The target is a putative toxin-antitoxin system antitoxin component (TIGR02293 family) from Rubrivivax.

Target sequence: MSMMENRVRSEAAASAKSRRAPVRSASSTGDELLSRLLQADPSQEPGLLQRLDALSPLQTVTLVKTGVRAGWVPPLASSLGMSRDRLYATLGLPRATMERRLAKDEPLSAEQSSRVLGIARLIGQVQAMLDESGTPAGFDAGAWVGRWLGEPVPALGGRCPAELMDTAEGQMLVANLLARAQSGAYA

Starting minibinder sequence: GEEELEKFLFFLYKGAKAFIKKIQNKSQKEALKLEDKYLQDEINFLRNETEKFIKENPDKLSDEQKEAAREFLEETIGGMKTAFRIVKL

A model of the two together, with the target as the first chain:
């Protein structure tokens, strides 16, 4: 019980410090994230796109207008436990266009970027709830969201959330559903 | 002292991790059938183990170390509660 115990204490301390630390300016932390999303190698920082909670709404608009680099799509799909084809179908994105942009790591269109960010935001939303509520003992937010999207949900009248991810309105409904877990009566 | 505390915190971590892994791997249908008692029984077990640890180590734990154990327990419980809410969506 040595390296694992030290790692657990370090992770718990970092989580507690994050919750207790003064809130940094969203523009300052978000500017760093935005710069890295535009410039970093996605293979070196595969989870970066999922930290969208650090972006202000205006920074998010900037990212959408500049275009999310297509190179972020494969690590996002991997995090969700989806093939790229399944991710495109879920988001209503044309496979041939997306694959051509991926081959050249081109920026996605504003519409494509918004769709990709919408599903990435769900993972970040789940992770943020876990980070704020205590020590996250092995919950895989990406894998859970990926499975959950494909399962019938009573709050959606038995629809799968994935059915709603191909429009901005549908993505907003799904995000609002997840947000209700954070507002549980005793949170 | 510190060695005893670290072993106990690891015990709490592993208990919570096993519980969280079990519930997150359930299908939505199975997760929705989980009653609140399912979560509360695990919480009560961990609370009881924490108080037992503190009571059985009076000379080996400082007041600060006893407080650290209770604080870690409450953070662990918070994560378990949040995971339980998420899987029932």
């Amino acid at each position: 019980m040595s390296m694992m115990e030290n790692r657990v204490r370090s992770e718990a301390a970092a989580s507690a410090k994050s919750r207790r630390a003064p809130v940094r300016s969203a523009s300052s932390t978000g500017d760093e994230l935005l710069s890295r999303l535009l410039q970093a190698d996605p293979s070196q920082e595969p989870g970066l796109l999922q930290r969208l909670d650090a972006l202000s709404p205006l920074q998010t608009v900037t990212l959408v207008k500049t275009g999310v680099r297509a190179g972020w799509v494969p690590p996002l799909a991997s995090s969700l436990g989806m093939s790229r084809d399944r991710l495109y179908a879920t988001l209503g994105l044309p496979r041939a266009t997306m694959e051509r942009r991926l081959a050249k790591d081109e920026p996605l269109s504003a519409e494509q970027s918004s769709r990709v960010l919408g599903i990435a935001r769900l993972i970040g939303q789940v992770q943020a709830m876990l980070d704020e509520s205590g020590t996250p003992a092995g919950f895989d937010a990406g894998a859970w969201v990926g499975r959950w999207l494909g399962e019938p949900v009573p709050a959606l009248g038995g629809r799968c959330p994935a059915e709603l991810m191909d429009t901005a309105e549908g993505q907003m409904l799904v995000a609002n559903l997840l947000a209700r877990a954070q507002s549980g009566a005793y949170a | 002292g510190e060695e005893e505390l670290e072993k106990f915190l690891f015990f709490l971590y592993k208990g919570a991790k096993a519980f969280i892994k079990k519930i997150q791997n359930k299908s939505q249908k199975e997760a929705l059938k989980l009653e609140d008692k399912y979560l509360q029984d695990e919480i009560n077990f961990l609370r009881n183990e924490t108080e037992k640890f503190i009571k059985e180590n009076p000379d080996k734990l400082s007041d600060e170390q006893k407080e650290a154990a209770r604080e870690f327990l409450e953070e662990t419980i918070g994560g378990m509660k949040t995971a339980f809410r998420i899987v029932k969506l």

All structures and binding outcomes described here are computational predictions, not measurements.

In the first round, Leu89Val raised computed binding. This is the binder's C-terminal residue, just beyond helix 4, and as leucine it lay against the target's Trp144, Trp148, Leu178 and Ala181. Valine kept the first three and exchanged Ala181 for Leu177, suggesting that the shorter, branched side chain sat better among these large hydrophobic residues. The Val89 design became the incumbent.

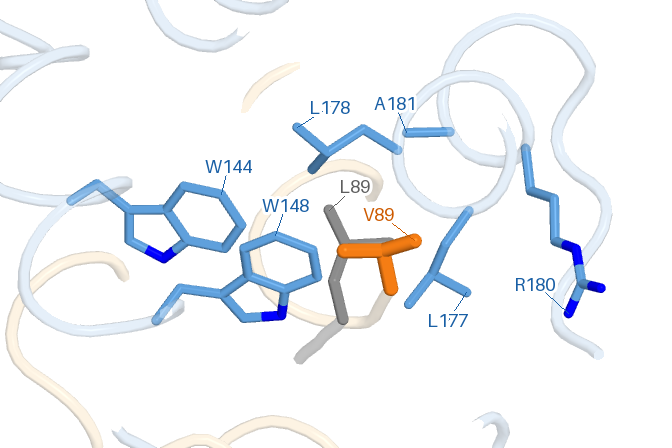
Leu89Val beside the target's Trp144, Trp148, Leu177, Leu178 and Ala181, with the old side chain in gray, the new one in orange and target residues in blue. The close-ups each come from a single predicted structure, whose polar contacts are dashed; the description keeps to bonds found in a majority of the models.

Phe10Trp, in the binder's helix 1, ranked about level with the incumbent. Phenylalanine touched the target's Val8, and the larger indole reached Glu5 as well. There was evidently room for the ring, but the extra contact brought no gain, and Phe10 stayed.

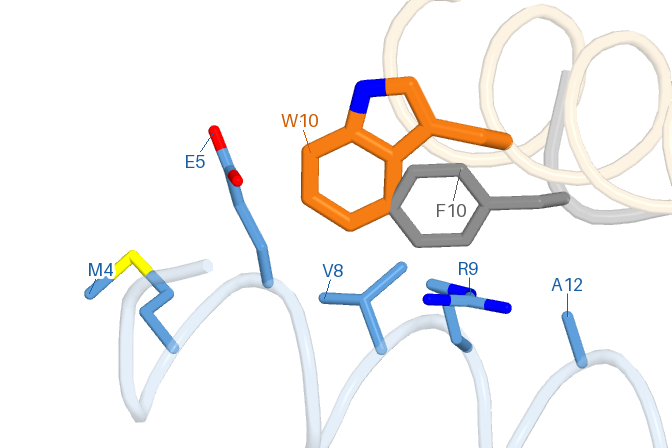
Phe10Trp with the target's Glu5, Val8 and neighboring residues.

Ala83Thr, in helix 4, was strongly disfavored by the calculation. Both alanine and threonine contacted the target's Phe139, so no lost interaction accounted for the drop. The likely difficulty was fitting a branched side chain with a hydroxyl group where a lone methyl had met the aromatic ring.

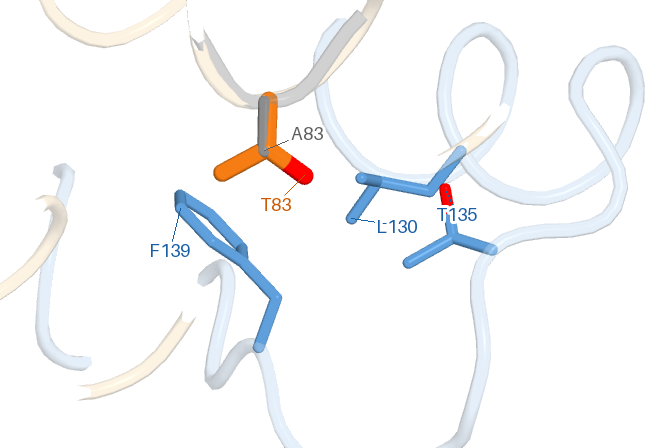
Ala83Thr with the target's Leu130, Thr135 and Phe139.

With Gly78Trp, computed binding fell sharply. The glycine, also in helix 4, had only grazed the target's Ser133, and the tryptophan variant could not be placed on the target with any confidence. Perhaps the helix ran too close to the target here to admit an indole, though there was no reliable model to confirm it.

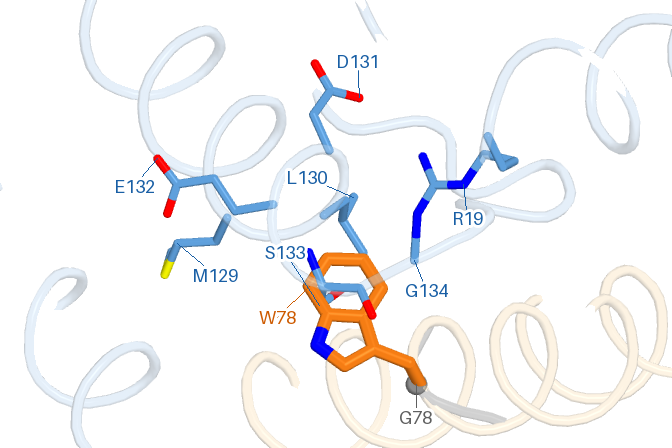
Gly78Trp laid onto the earlier design's pose, near the target's Glu132, Ser133 and Gly134.

Ile86Tyr ranked far below the incumbent. Isoleucine at this helix 4 position sat in a hydrophobic patch formed by the target's Val126, Met129, Leu130 and Trp144. Tyrosine kept those neighbors, reached Phe139, and hydrogen-bonded to Gln182 and, through its backbone, to Trp144.

The binder shifted, however. Its Gln24 and Arg85 picked up contacts, but it lost the backbone hydrogen bonds from Gln24 to the target's Arg147 and from Gln28 to Glu151, along with the contact between its Leu32 and the target's Pro154. The larger, more polar side chain seems to have made local gains at the expense of the overall fit.

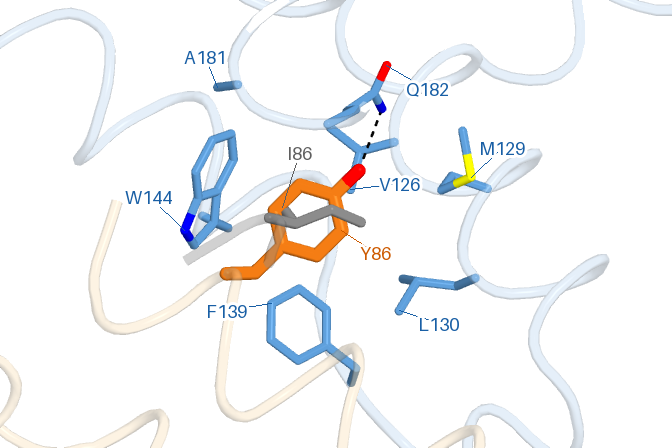
Ile86Tyr among the target's Val126, Met129, Leu130, Phe139, Trp144 and Gln182.

The next round, Leu32Phe in helix 2, was predicted to be harmful. Leucine rested on Pro154 in a target loop, whereas phenylalanine found no consistent partner. A new contact between the binder's Val89 and the target's Ala181 did not compensate. The rigid ring was probably less able than leucine to settle against the proline.

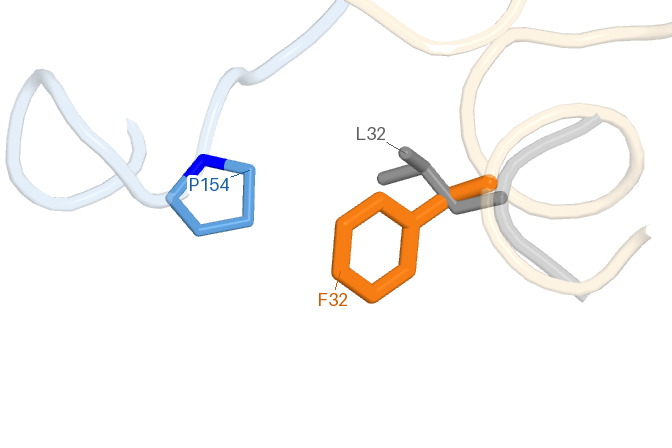
Leu32Phe near the target's Pro154.

Asn25Val proved far inferior by the score. This helix 1 asparagine only brushed the target's Arg147, and valine made no lasting contact. Yet the binder moved, its Gln24 lost the backbone hydrogen bond to Arg147, and its Val89 came away from the target's Trp144 and Trp148. A β-branched residue may have disturbed the end of helix 1, since the slight direct contact hardly explained so large an effect.

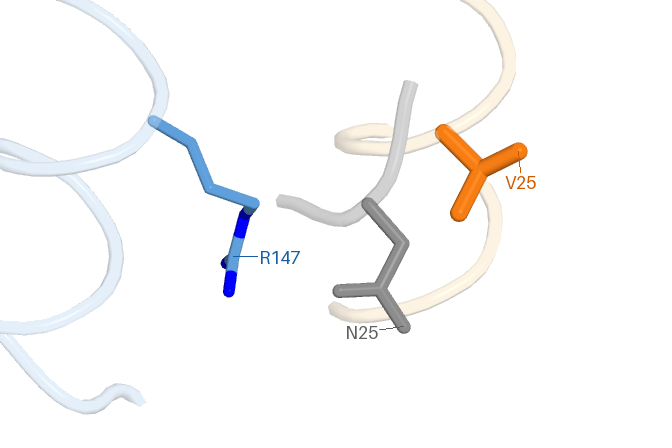
Asn25Val near the target's Arg147.

Next door, Gln24Ser was predicted to be harmless, though no help. Glutamine had hydrogen-bonded to the target backbone at Gly138 and Asp140 while lying against Phe139. Serine gave up both bonds but kept the Phe139 contact and the bond from its own backbone to Arg147. The pose shifted, bringing the binder's Ile20 onto the target's Gly138 and its Ile86 onto Phe139, which may have offset the loss. The incumbent kept Gln24.

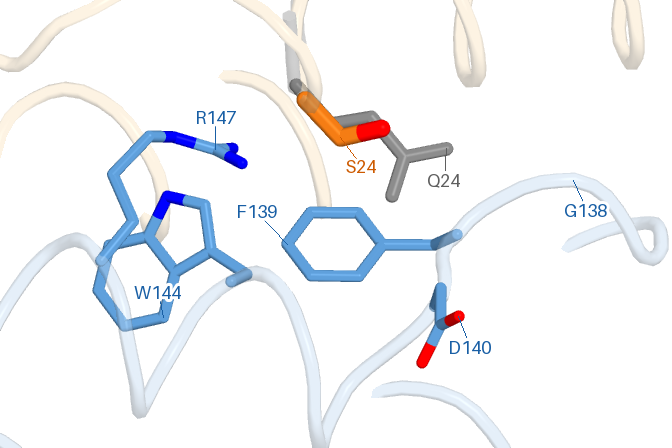
Gln24Ser with the target's Gly138, Phe139, Asp140 and Arg147.

Ala83Met drove computed binding far down. Where alanine had fitted against the target's Phe139, methionine left the binder without a dependable docking position. Both a polar, branched replacement and a flexible, hydrophobic one had now fared badly here, which pointed to lack of space as the common cause.

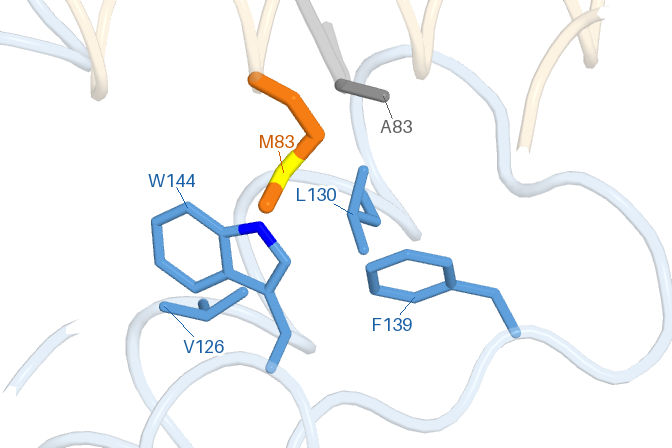
Ala83Met with the target's Val126, Leu130, Phe139 and Trp144.

The calculation also heavily disfavored Gln24Lys. In place of glutamine's bonds to the target's Gly138 and Asp140, there was no trustworthy complex to inspect. Serine had shown that those bonds could be spared, so their loss was an unlikely explanation. A positive charge close to the target's Arg147 and hydrophobic Phe139 was a more plausible one, even with Asp140 nearby.

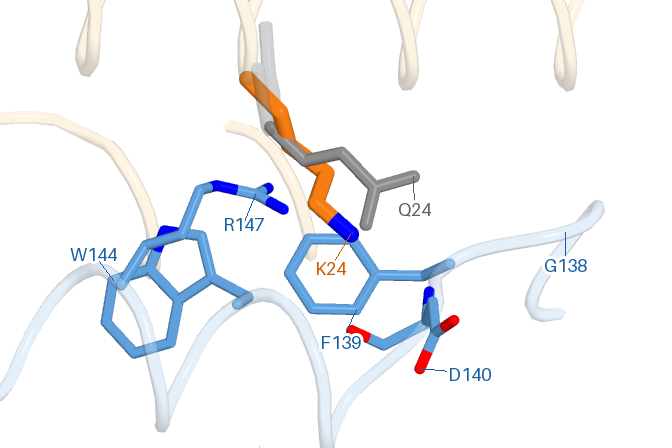
Gln24Lys laid onto the earlier design's pose, beside the target's Gly138, Phe139, Asp140 and Arg147.

Lys17Glu, in helix 1, ranked higher than the incumbent and replaced it, carrying Val89 along. Lysine had touched the target's Ala137 and Gly138, while glutamate touched only Ala137 and formed no salt bridge. The contacts did not explain the gain, which may have come from broader electrostatics or an effect within the binder.

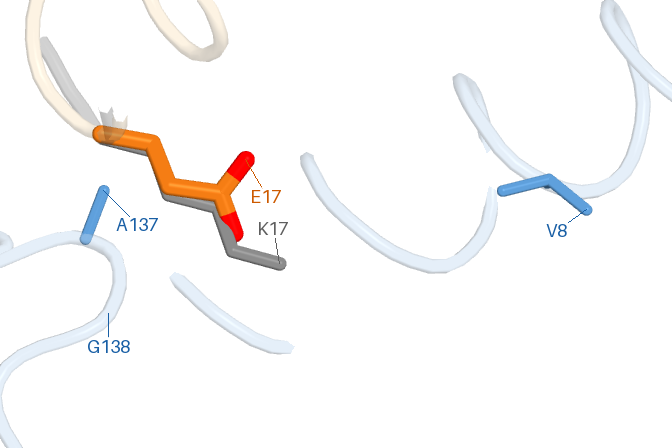
Lys17Glu with the target's Ala137 and Gly138.

Ile20Val left computed binding essentially unchanged. From helix 1, isoleucine contacted Pro136, Ala137 and Phe139 in the target's loop. Valine, one carbon shorter, lost the proline but held the other two, which apparently sufficed. Ile20 was retained.

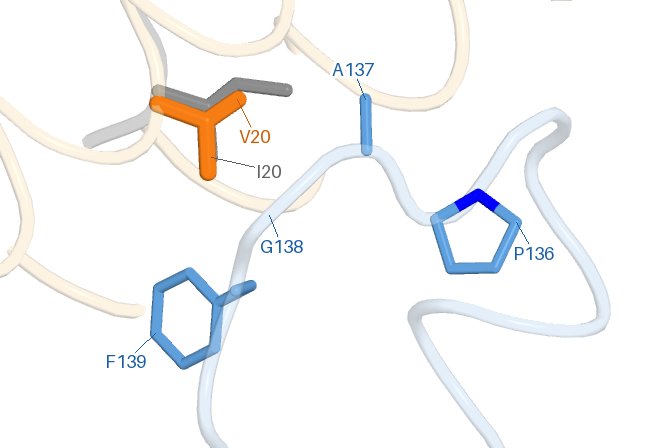
Ile20Val against the target's loop from Pro136 to Phe139.

Gln24Trp was neither favored nor disfavored by the calculation. Tryptophan lost glutamine's hydrogen bond to the target's Gly138, kept those to Asp140 and Arg147, and spread across Leu130, Phe139, Asp140 and Trp144. Helix 1 also rearranged its contacts: the binder's Tyr13, Glu17 and Ile20 stopped packing against the target's Ala137, while Tyr13 hydrogen-bonded to that residue's backbone and joined the binder's Ala16 against the target's Pro136.

These gains and losses seemed to cancel, and Gln24 remained. That the position accepted both serine and tryptophan strengthened the inference that lysine's problem had been its charge.

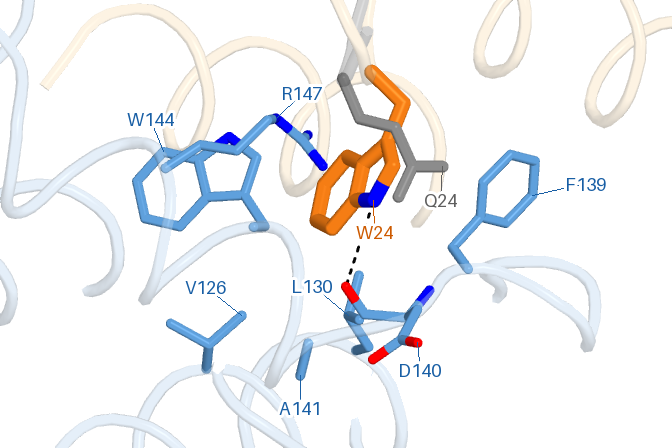
Gln24Trp with the target's Leu130, Phe139, Asp140, Trp144 and Arg147.

The reversion Val89Leu was inferior by the score. Leucine at the binder's C-terminus regained the target's Ala181 and kept Trp144 and Leu178, but lost Trp148 and Leu177. Valine had thus been preferred with either lysine or glutamate at binder position 17, and both times only valine reached Leu177. It stayed in the incumbent.

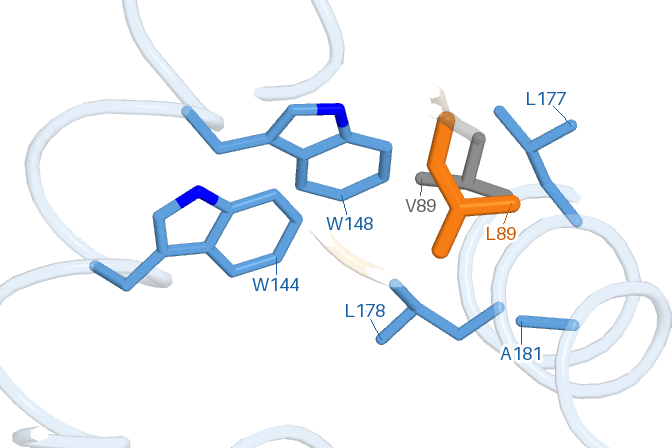
Val89Leu with the target's Trp144, Trp148, Leu177, Leu178 and Ala181.

Ile86Lys was predicted to be very harmful. Isoleucine had been nestled among the target's Val126, Met129, Leu130 and Trp144, and with lysine no binding arrangement was convincingly modelled. Burying a charge among those side chains would be costly. Taken with the tyrosine result, this suggested a site suited to a compact, wholly nonpolar residue.

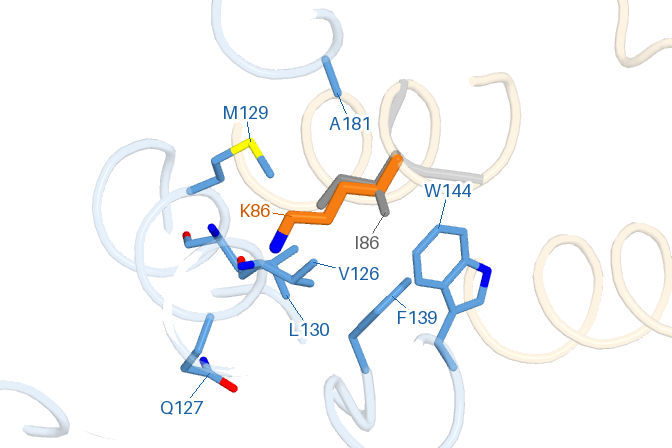
Ile86Lys laid onto the earlier design's pose, among the target's Val126, Met129, Leu130 and Trp144.

Gly79Tyr, in helix 4, sent computed binding up. Glycine had made only glancing contact with the target from Ser133 to Pro136. Tyrosine lay against Leu130, the loop from Gly134 to Ala137, and Phe139, and it hydrogen-bonded to the Phe139 backbone. The binder's Phe72 and Glu75 also gained contacts, with the target's Thr135 and Gly134 respectively.

In exchange, the binder's Glu17 left the target's Ala137, its Gln24 lost the bond to Gly138, and its Thr82 lost the bond to Ser133. Unlike the neighboring Gly78, this glycine apparently faced a space that could take an aromatic ring and satisfy its hydroxyl. The variant became the incumbent.

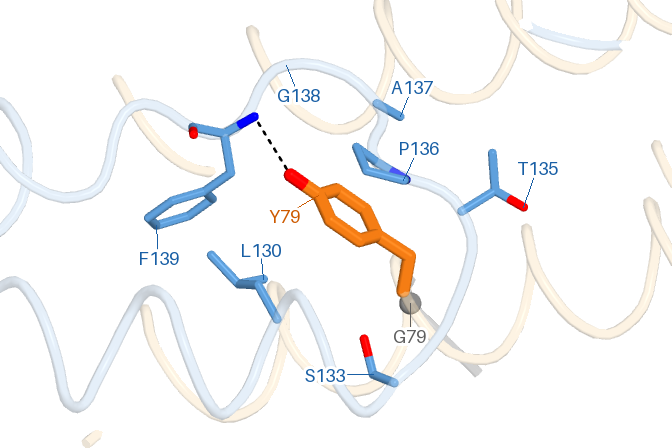
Gly79Tyr with the target's Leu130 and the stretch from Ser133 to Phe139.

The best design of the run was therefore Lys17Glu/Gly79Tyr/Leu89Val, which ranked far higher than the starting binder and had a confidently predicted interface.

Final sequence: GEEELEKFLFFLYKGAEAFIKKIQNKSQKEALKLEDKYLQDEINFLRNETEKFIKENPDKLSDEQKEAAREFLEETIGYMKTAFRIVKV

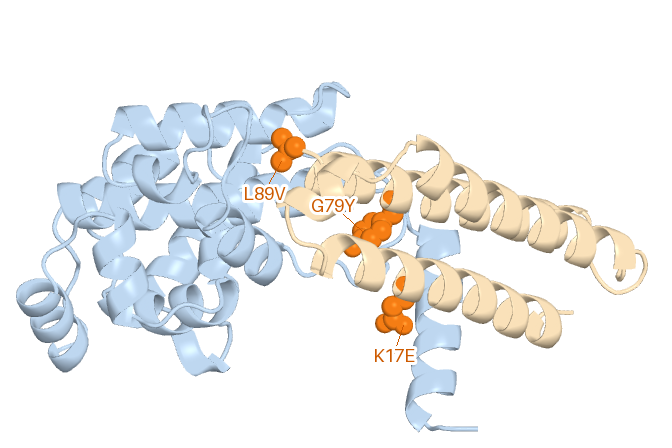
The whole final complex, with the target in pale blue, the binder in pale orange and the side chains that differ from the start as orange spheres.

Overall, the predictions favored a binder whose helix 4 fitted closely against the target's hydrophobic surface around Leu130, Phe139 and Trp144. On the binder, that meant a tyrosine at 79 to pack and hydrogen-bond along the target's loop, a small alanine at 83 against Phe139, a compact aliphatic isoleucine at 86, and valine over leucine at 89, beside the target's Trp148 and Leu177. The binder's Glu75, Thr82, Arg85 and Val87 also contributed contacts, including a salt bridge from Glu75 to the target's Arg19, but were never varied.

Elsewhere on the binder, the calculations preferred leucine at 32 against the target's Pro154, asparagine at 25, and glutamate over lysine at 17. They tolerated either tested aromatic at 10, isoleucine or valine at 20, and uncharged residues of very different sizes at 24. They argued against added bulk at 78 and 83, lysine at 24 or 86, tyrosine at 86, and changes that shifted the binder enough to break the backbone hydrogen bond from its residue 24 to the target's Arg147.